The target is an ArsR family transcriptional regulator from Betaproteobacteria.

Target sequence: MKYVDVTRAILEALAAVHPRGIHAEALAALVSCEEPALRKELWLLKETGAVERSGATEVCITNAAMRTLRRSPPQT

Starting nanobody, numbered sequentially along the chain: QVQLVESGGGSVQAGGSLRLSCAASGSSQPPILTGWYRQAPGKQRELVAAIGTLGSTNYADFVKGRFTISRDNAKNTVYLQMNSLKPEDTAVYYCKATYASRSRPGAVYDYWGQGTQVTVSS

The predicted pose of the binder on its target:
Amino acid sequence: MKYVDVTRAILEALAAVHPRGIHAEALAALVSCEEPALRKELWLLKETGAVERSGATEVCITNAAMRTLRRSPPQT
Amino acid sequence: QVQLVESGGGSVQAGGSLRLSCAASGSSQPPILTGWYRQAPGKQRELVAAIGTLGSTNYADFVKGRFTISRDNAKNTVYLQMNSLKPEDTAVYYCKATYASRSRPGAVYDYWGQGTQVTVSS
């Protein structure tokens, strides 16, 4: 089972623990995303400066992306 | 420890409505994600809806606008409003909440409620 907007789900999960990160494997399970698909999504988010790696296995949201999320109310 | 208590299940005729509640206790932090899952006899548990810390929602395709997930932060409670219920919605509904580990950086923990039965008659 998969979320409709995996990108937003990733960013919201990381925002919830900011400034800490989440292990990539745990993030994959949390958003119900297969590891190869998650890796591709994280690569895209890294290219845009929305996430960065922390330590060996953690992914963190950047301060820039936090500011963007705060300005973009959720579509619910 | 975190405890989740579901309520609001019951029996209803097709076309009817129910509102499920999931009350959380035992944590000073909000969850990363809270979701409703369901399991019919002989089937695998499946996601119904989830709500994130910033209020974004996600729904399974079969929901098709019939259900709405919401959160009351003051009560630490997540709701599932279920409208236009169908017999195929009959299942045990479970709440799951995922929290960041306080002691293991990068790790998360899932907590599940005990489930609440929803039965929809033709």
């Amino acid at each position: 089972m998969k979320y409709v907007d995996v990108t937003r789900a990733i960013l919201e999960a990381l925002a919830a623990v900011h400034p800490r990160g989440i292990h990539a494997e745990a993030l994959a399970a949390l958003v119900s995303c297969e590891e190869p698909a998650l890796r591709k999504e994280l690569w895209l988010l890294k290219e845009t400066g929305a996430v960065e790696r922390s330590g060996a296995t953690e992914v963190c949201i950047t301060n820039a992306a936090m500011r963007t999320l705060r300005r973009s109310p959720p579509q619910t | 420890q975190v405890q989740l208590v579901e309520s609001g299940g019951g029996s209803v005729q097709a076309g009817g409505s129910l509102r499920l509640s999931c009350a959380a206790s035992g944590s000073s932090q909000p969850p990363i994600l809270t979701g409703w899952y369901r399991q019919a006899p002989g089937k695998q548990r499946e996601l119904v809806a989830a709500i994130g810390t910033l209020g974004s929602t996600n729904y399974a395709d079969f929901v098709k606008g019939r259900f709405t997930i919401s959160r009351d932060n003051a009560k630490n409670t997540v709701y599932l409003q279920m409208n236009s219920l169908k017999p195929e919605d009959t299942a045990v509904y479970y709440c799951k909440a995922t929290y960041a580990s306080r002691s293991r950086p990068g790790a998360v923990y899932d907590y599940w409620g005990q489930g609440t039965q929803v039965t929809v008659s033709s």

All structures are computer-generated, and the effects on binding are predicted from them rather than measured.

The first design, I32T+G52N+G106R, makes the modelled interaction much weaker than that of the starting nanobody, which remains the baseline. In that baseline, Ile32 of CDR1 rests against target Ala13, Ala16 and Val17, Gly52 of CDR2 grazes target Glu12, and Gly106 of CDR3 forms a main-chain hydrogen bond with target His23. The variant has no reliable pose, but threonine may be too polar for the hydrophobic patch, and arginine may disturb a backbone shape that suits glycine.

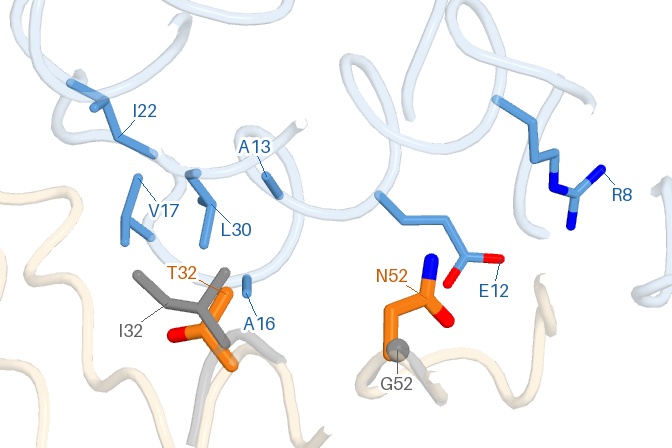
I32T and G52N, overlaid on the baseline pose near target Glu12, Ala13, Ala16 and Val17, with old side chains in gray, new ones in orange and target residues in blue. The close-ups each come from a single predicted structure, whose polar contacts are dashed; a bond that most other predictions lack is treated as absent in the text.

L33F+S56D+N58D also weakens the modelled interaction greatly. Beforehand, Leu33 of CDR1 contacts target Leu30, while in CDR2 Ser56 hydrogen-bonds to target Glu12 and Asn58 brushes target Tyr3, Val4 and Asp5. Both new aspartates would lie near acidic target residues, so repulsion is plausible, although the variant cannot be placed with confidence.

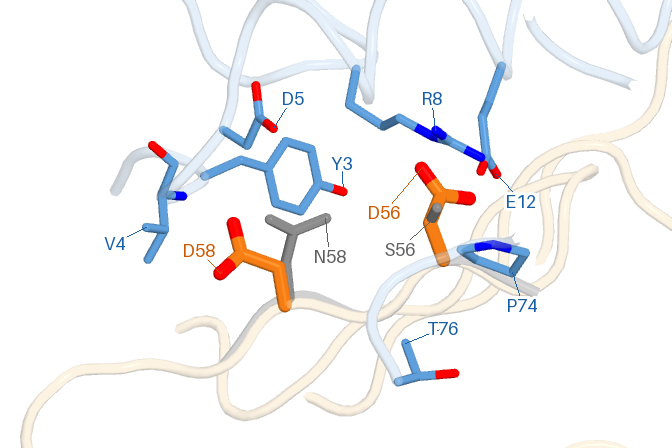
S56D and N58D, overlaid on the baseline pose near target Tyr3, Asp5 and Glu12.

With L54Q+G55N+T57A, all in CDR2, the modelled interaction is weaker. Binder Leu54 originally lies against target Glu12 and Leu69 and bonds to Glu12 through its backbone. Binder Gly55 makes only glancing contact, and Thr57 leans on target Thr76. No dependable pose emerges, so lost nonpolar contact and a less flexible turn are only possible explanations.

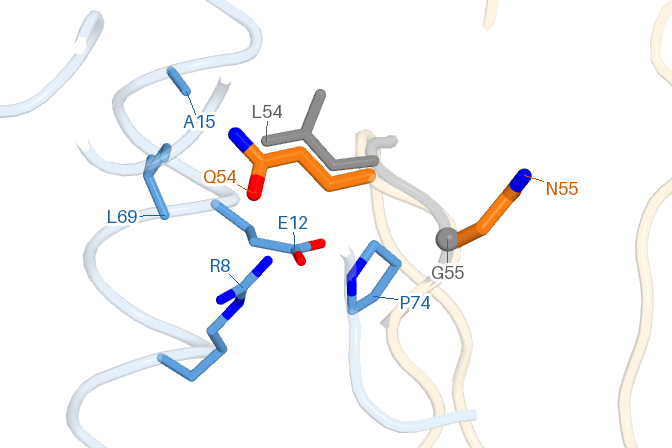
L54Q and G55N, overlaid on the baseline pose near target Glu12, Leu69 and Pro74.

G52F+T53S+P105R makes the modelled interaction much stronger and becomes the baseline. Where glycine hardly reached the target, Phe52 packs against target Tyr3, Ala9 and Glu12. The smaller Ser53 keeps only a light touch on target Ala16, and Arg105 retains the backbone hydrogen bond to target His23, despite bringing a like charge near target Arg20. Binder Thr57 and Asn58 also gain hydrogen bonds to the target backbone, at Gln75 and Val4 respectively. An aromatic ring filling unused space is the likeliest explanation, but its contribution is not isolated.

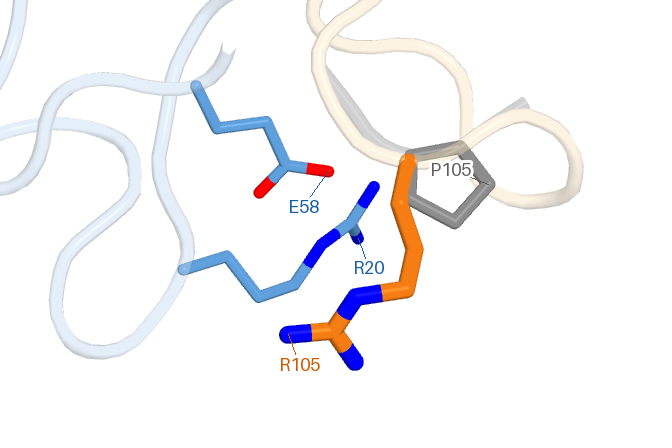
P105R, shown with target Arg20 and Glu58.

F52K+V108L gives a much weaker modelled interaction. Phe52 had covered target Tyr3, Ala9 and Glu12, whereas Val108 of CDR3 only skimmed target Ile22, Ala26 and Leu30. The new pose is uncertain. Lysine might seem a partner for target Glu12, but losing the ring and partly burying a charge probably cost more than such a pairing returns.

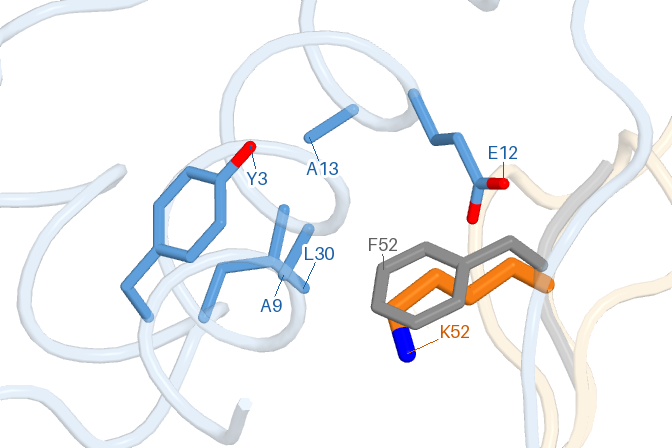
F52K, shown with target Tyr3, Ala9, Glu12 and Ala13.

The modelled interaction weakens sharply with S53E+S56E+S101W. In the baseline, Ser53 sits beside target Ala16, Ser56 hydrogen-bonds to target Glu12, and the backbone of Ser101 in CDR3 bonds to target Arg20. The variant finds no convincing placement. As with the earlier aspartate, Glu56 would face target Glu12 with a negative charge instead of a hydrogen-bond donor, and the other enlarged side chains may add crowding.

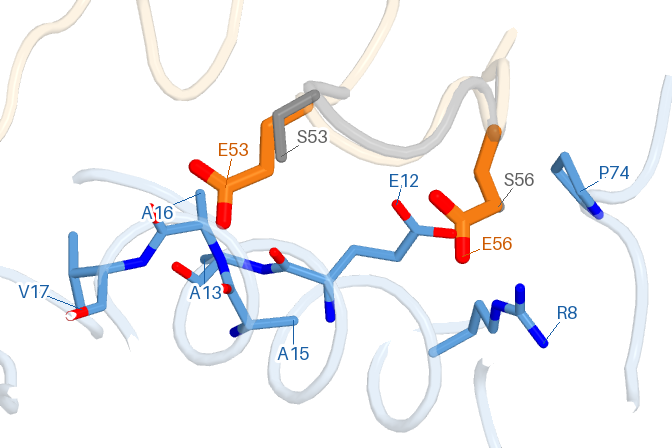
S56E and S53E, overlaid on the baseline pose near target Arg8, Glu12 and Ala16.

F52Y+L54I+R102S leaves the modelled interaction much weaker. Tyr52 still contacts target Ala9 and Glu12 but no longer Tyr3. Ile54 keeps leucine's contacts with target Glu12 and Leu69, and Ser102 in CDR3, like the arginine before it, scarcely meets target Arg20. The hydrogen bonds from binder Thr57 and Asn58 to target Gln75 and Val4 disappear, suggesting that an added hydroxyl or altered branching is enough to shift CDR2.

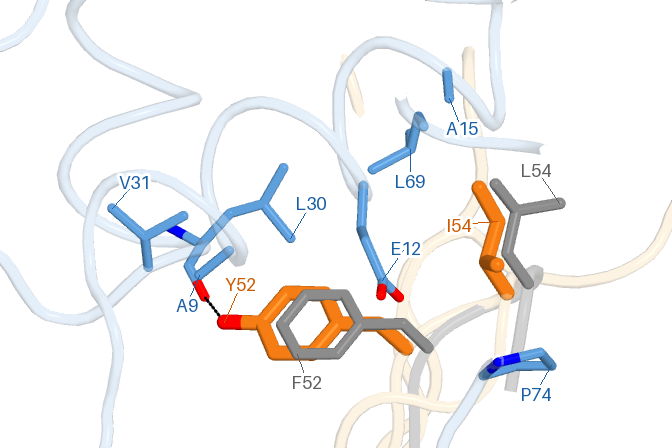
F52Y and L54I, shown with target Ala9, Glu12 and Leu69.

For Y59T+S101K+G106S, the modelled interaction is again much weaker. Tyr59 of CDR2 had only brushed target Val4, while binder Ser101 and Gly106 used their backbones to bond to target Arg20 and His23. Without a trustworthy pose the cause is unclear. Lysine may be repelled by target Arg20, or the CDR3 turn may depend on glycine, which would also fit the design containing G106R.

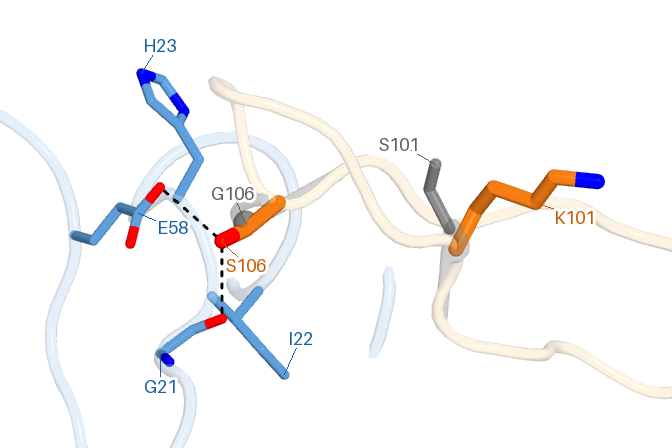
G106S and S101K, shown with target Gly21, Ile22, His23 and Glu58.

I32L+Y59L+R105W greatly weakens the modelled interaction. Baseline Ile32 nestles among target Ala13, Ala16, Val17 and Leu30, Tyr59 is peripheral, and Arg105 bonds to target His23 through its backbone. Leucine preserves hydrophobicity, so this patch may be sensitive to shape. However, the variant's placement is unresolved, and the bulky Trp105 or the loss of Tyr59 could equally be responsible.

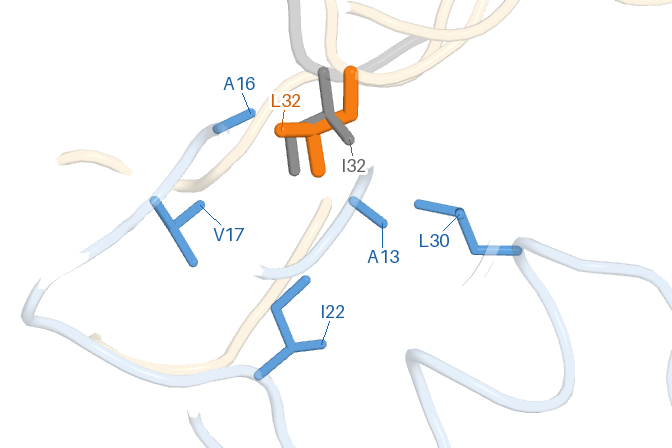
I32L, shown with target Ala13, Ala16, Val17 and Leu30.

With T57A+R102P the modelled interaction gets stronger, and both substitutions enter the baseline. Ala57 gives up threonine's side-chain hydrogen bond to target Gln75 but keeps the main-chain bond. Pro102 touches target Arg20 as lightly as arginine did. These contacts do not explain the gain, although proline might stiffen CDR3 in a useful shape. T57A and the removal of Arg102 have each appeared in a poorer design, so neither guarantees improvement.

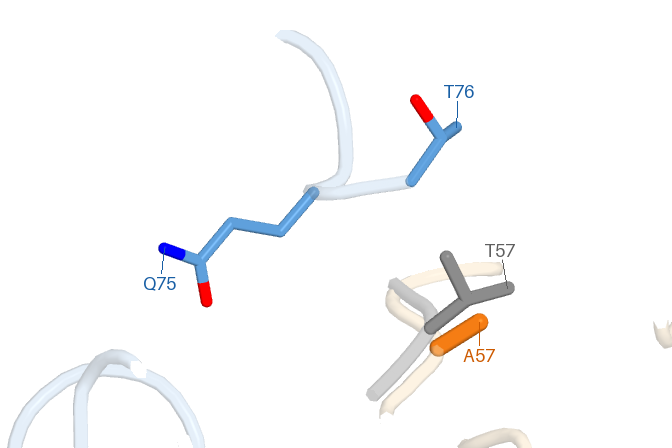
T57A, shown with target Gln75 and Thr76.

S53L+A57T+V108Y produces a much weaker modelled interaction. Before the change, Ser53 lies at the edge of target Ala16, Ala57 pairs with the backbone of target Gln75, and Val108 grazes target Ile22 and Ala26. No reliable pose is available. Because earlier baselines accommodated Thr57, crowding by Leu53 or Tyr108 seems a likelier source of so large a loss.

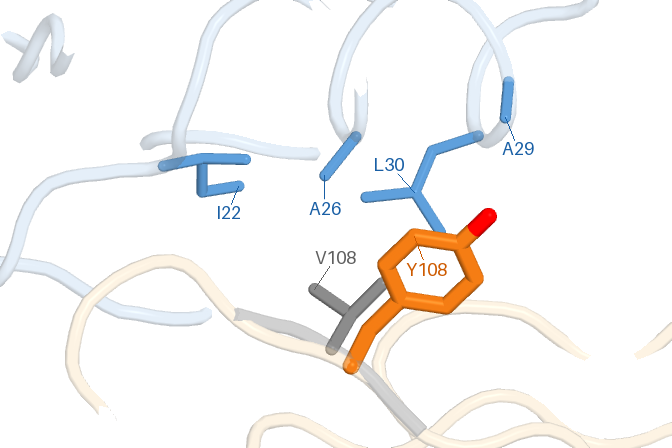
V108Y, shown with target Ile22, Ala26, Ala29 and Leu30.

L33I+F52I makes the modelled interaction much weaker. Ile33 maintains contact with target Leu30, and Ile52 reaches target Tyr3, Ala9 and Glu12 but not Ala13, which Phe52 touches in the current baseline. Binder Ser56 and Ala57 lose their hydrogen bonds to target Gln75. Hydrophobicity alone appears insufficient, perhaps because side chains that branch close to the backbone seat the loops differently.

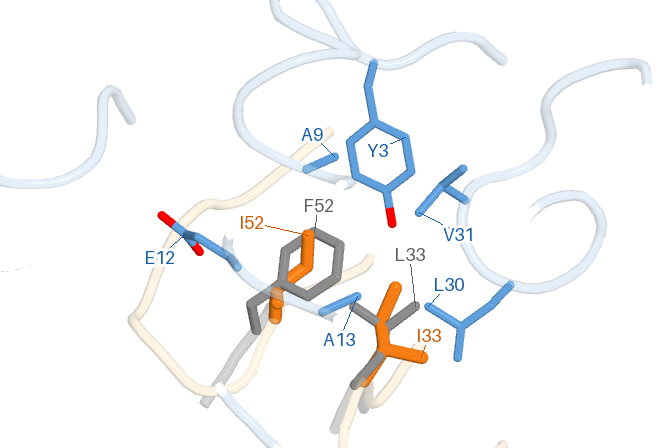
F52I and L33I, shown with target Tyr3, Ala9, Ala13 and Leu30.

After A100G+R105P+Y109V, all in CDR3, the modelled interaction is essentially unchanged, and the baseline is kept. Binder position 100 still grazes target Val17, position 105 retains its backbone bond to target His23, and position 109 has no persistent contact in either form. Elsewhere, the backbones of binder Leu54 and Gly55 gain bonds to target Glu12, and Val108 settles against target Ala26. The loss of the Ser56 and Ala57 contacts with target Gln75 may offset these gains.

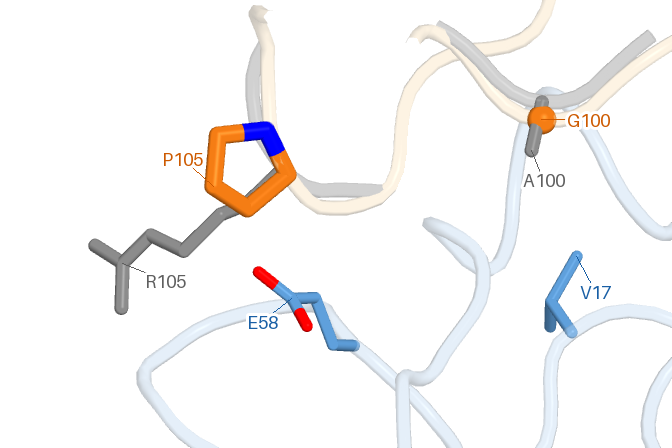
R105P and A100G, shown with target Val17 and Glu58.

L33P+S53R+L54Y sharply weakens the modelled interaction. Pro33 still meets target Leu30, Arg53 lies more fully against target Ala16, and Tyr54 trades leucine's contact with target Leu69 for Glu12 and Ala15, including a backbone bond to Glu12. Binder Phe52 also reaches target Val31, but Ser56 and Ala57 release target Gln75. That release, or strain from proline in CDR1, may outweigh the added packing.

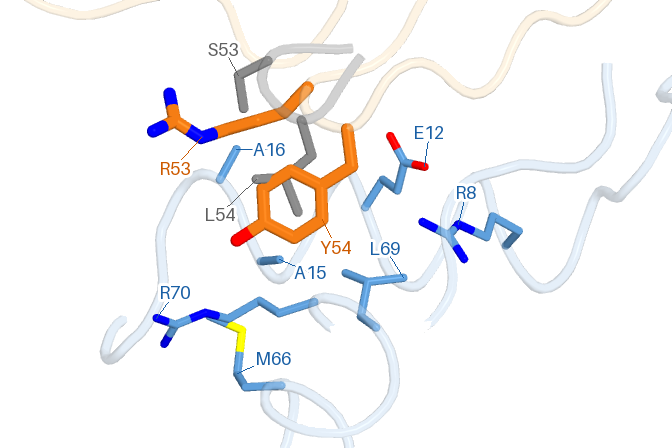
L54Y and S53R, shown with target Glu12, Ala15, Ala16 and Leu69.

P31K+R105P+A107G strengthens the modelled interaction and becomes the baseline. Lys31 in CDR1 lightly touches target Ala16, where proline made no lasting contact. Pro105 keeps the backbone bond to target His23, which Gly107 only brushes, as alanine did. The clearer gains are elsewhere: binder Gln29 hydrogen-bonds to target Arg20, Pro30 packs against target Val17, and the Gly55 backbone bonds to target Glu12. Replacing Pro31 may let CDR1 settle closer, although the substitutions are not tested separately.

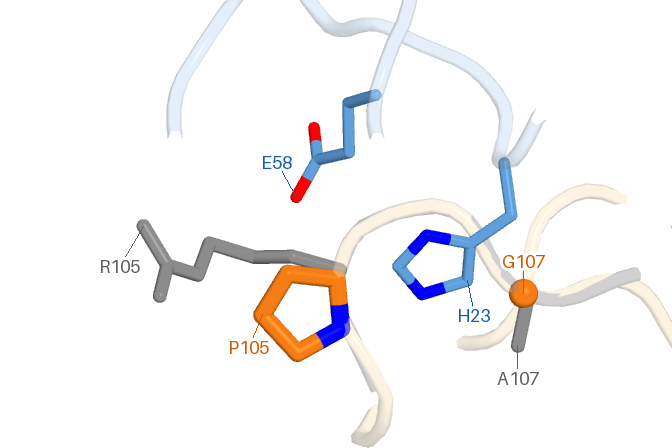
R105P and A107G, shown with target His23 and Glu58.

With K31P+A57T+G107S, the modelled interaction becomes much weaker. Pro31 loses the light contact with target Ala16, Thr57 regains a main-chain bond to target Gln75, and Ser107 remains marginal beside target His23. Binder Gln29, Pro30 and Val108 lose their contacts with target Arg20, Val17 and Ala26, respectively. This reversal supports the inference that Pro31 holds its neighbours away from the target, and a bond to target Gln75 evidently does not compensate.

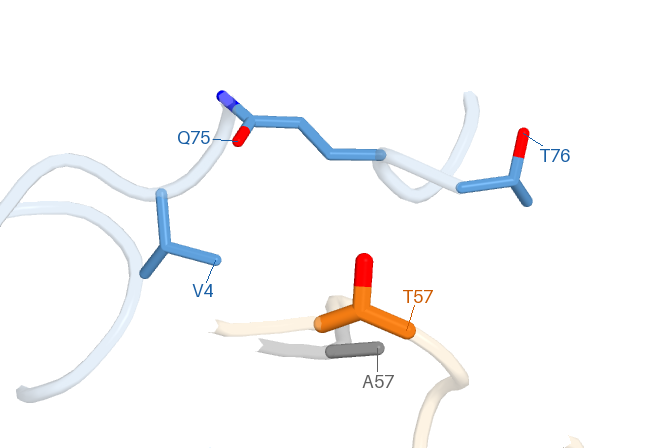
A57T, shown with target Val4, Gln75 and Thr76.

L54S+S56R+V108I results in a much weaker modelled interaction. Ser54 replaces leucine's packing against target Glu12 with a hydrogen bond, and Ile108 extends from target Ala26 to Leu30 as well. Arg56 exchanges serine's hydrogen bonds to target Glu12 for a salt bridge and lies against target Arg8 and Pro74, while binder Gly55 loses its backbone bond to Glu12. Repulsion from target Arg8 and disruption of the compact CDR2 bonding pattern may cost more than the salt bridge provides.

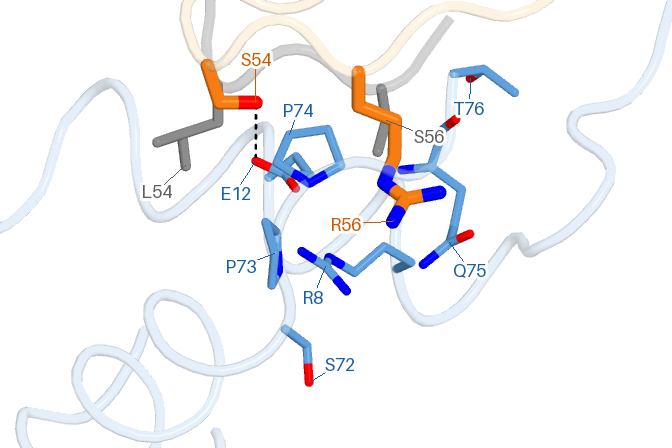
S56R and L54S, shown with target Arg8, Glu12 and Pro74.

The best design overall is the baseline established by P31K+R105P+A107G. It differs from the starting nanobody by P31K+G52F+T53S+T57A+R102P+A107G, position 105 having returned to proline. Its interface is predicted with confidence, and its modelled interaction is much stronger than at the start.

Final sequence: QVQLVESGGGSVQAGGSLRLSCAASGSSQPKILTGWYRQAPGKQRELVAAIFSLGSANYADFVKGRFTISRDNAKNTVYLQMNSLKPEDTAVYYCKATYASPSRPGGVYDYWGQGTQVTVSS

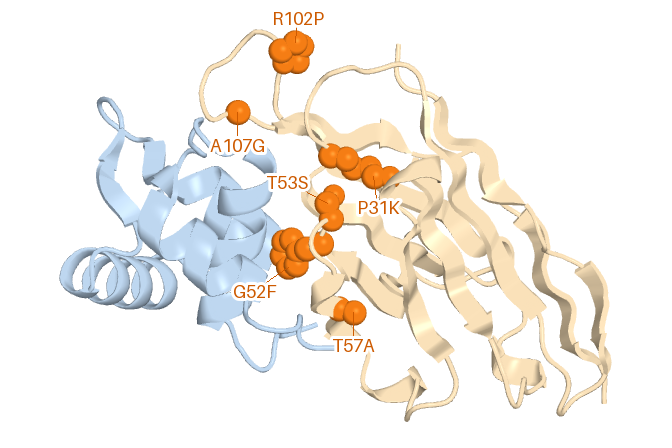
The whole final complex, with the target in pale blue, the binder in pale orange and side chains that differ from the start as orange spheres.

The predictions favor a binder that covers the target's helical surface with closely fitting nonpolar side chains. Binder Ile32 sits on target Ala13, Ala16, Val17 and Leu30, and Phe52 lays its ring across target Ala9, Glu12 and Ala13. Binder Leu33 and Thr98 add packing at target Leu30, Val108 at target Ala26, and Asn58 and framework Leu47 at the target's N terminus.

The favored polar contacts rely largely on small residues and backbone groups. Binder Gly55 and Ser56 hydrogen-bond to target Glu12 with Leu54 packed alongside, and the Pro105 and Gly106 backbones engage target His23. Lysine rather than proline at binder position 31 accompanies the contacts of Gln29 with target Arg20 and Pro30 with target Val17. The binder's Ser53, Ala57, Pro102 and Gly107 belong to the favored combination, although their individual contributions are unknown.

Because every design changes several residues, the features to avoid are inferred from combinations. The predictions disfavor designs with either charge at binder position 56, bulky residues at 53, larger side chains at 108, or replacements for Gly106. They also disfavor those that alter Ile32, Leu33, Phe52 or Leu54, even conservatively.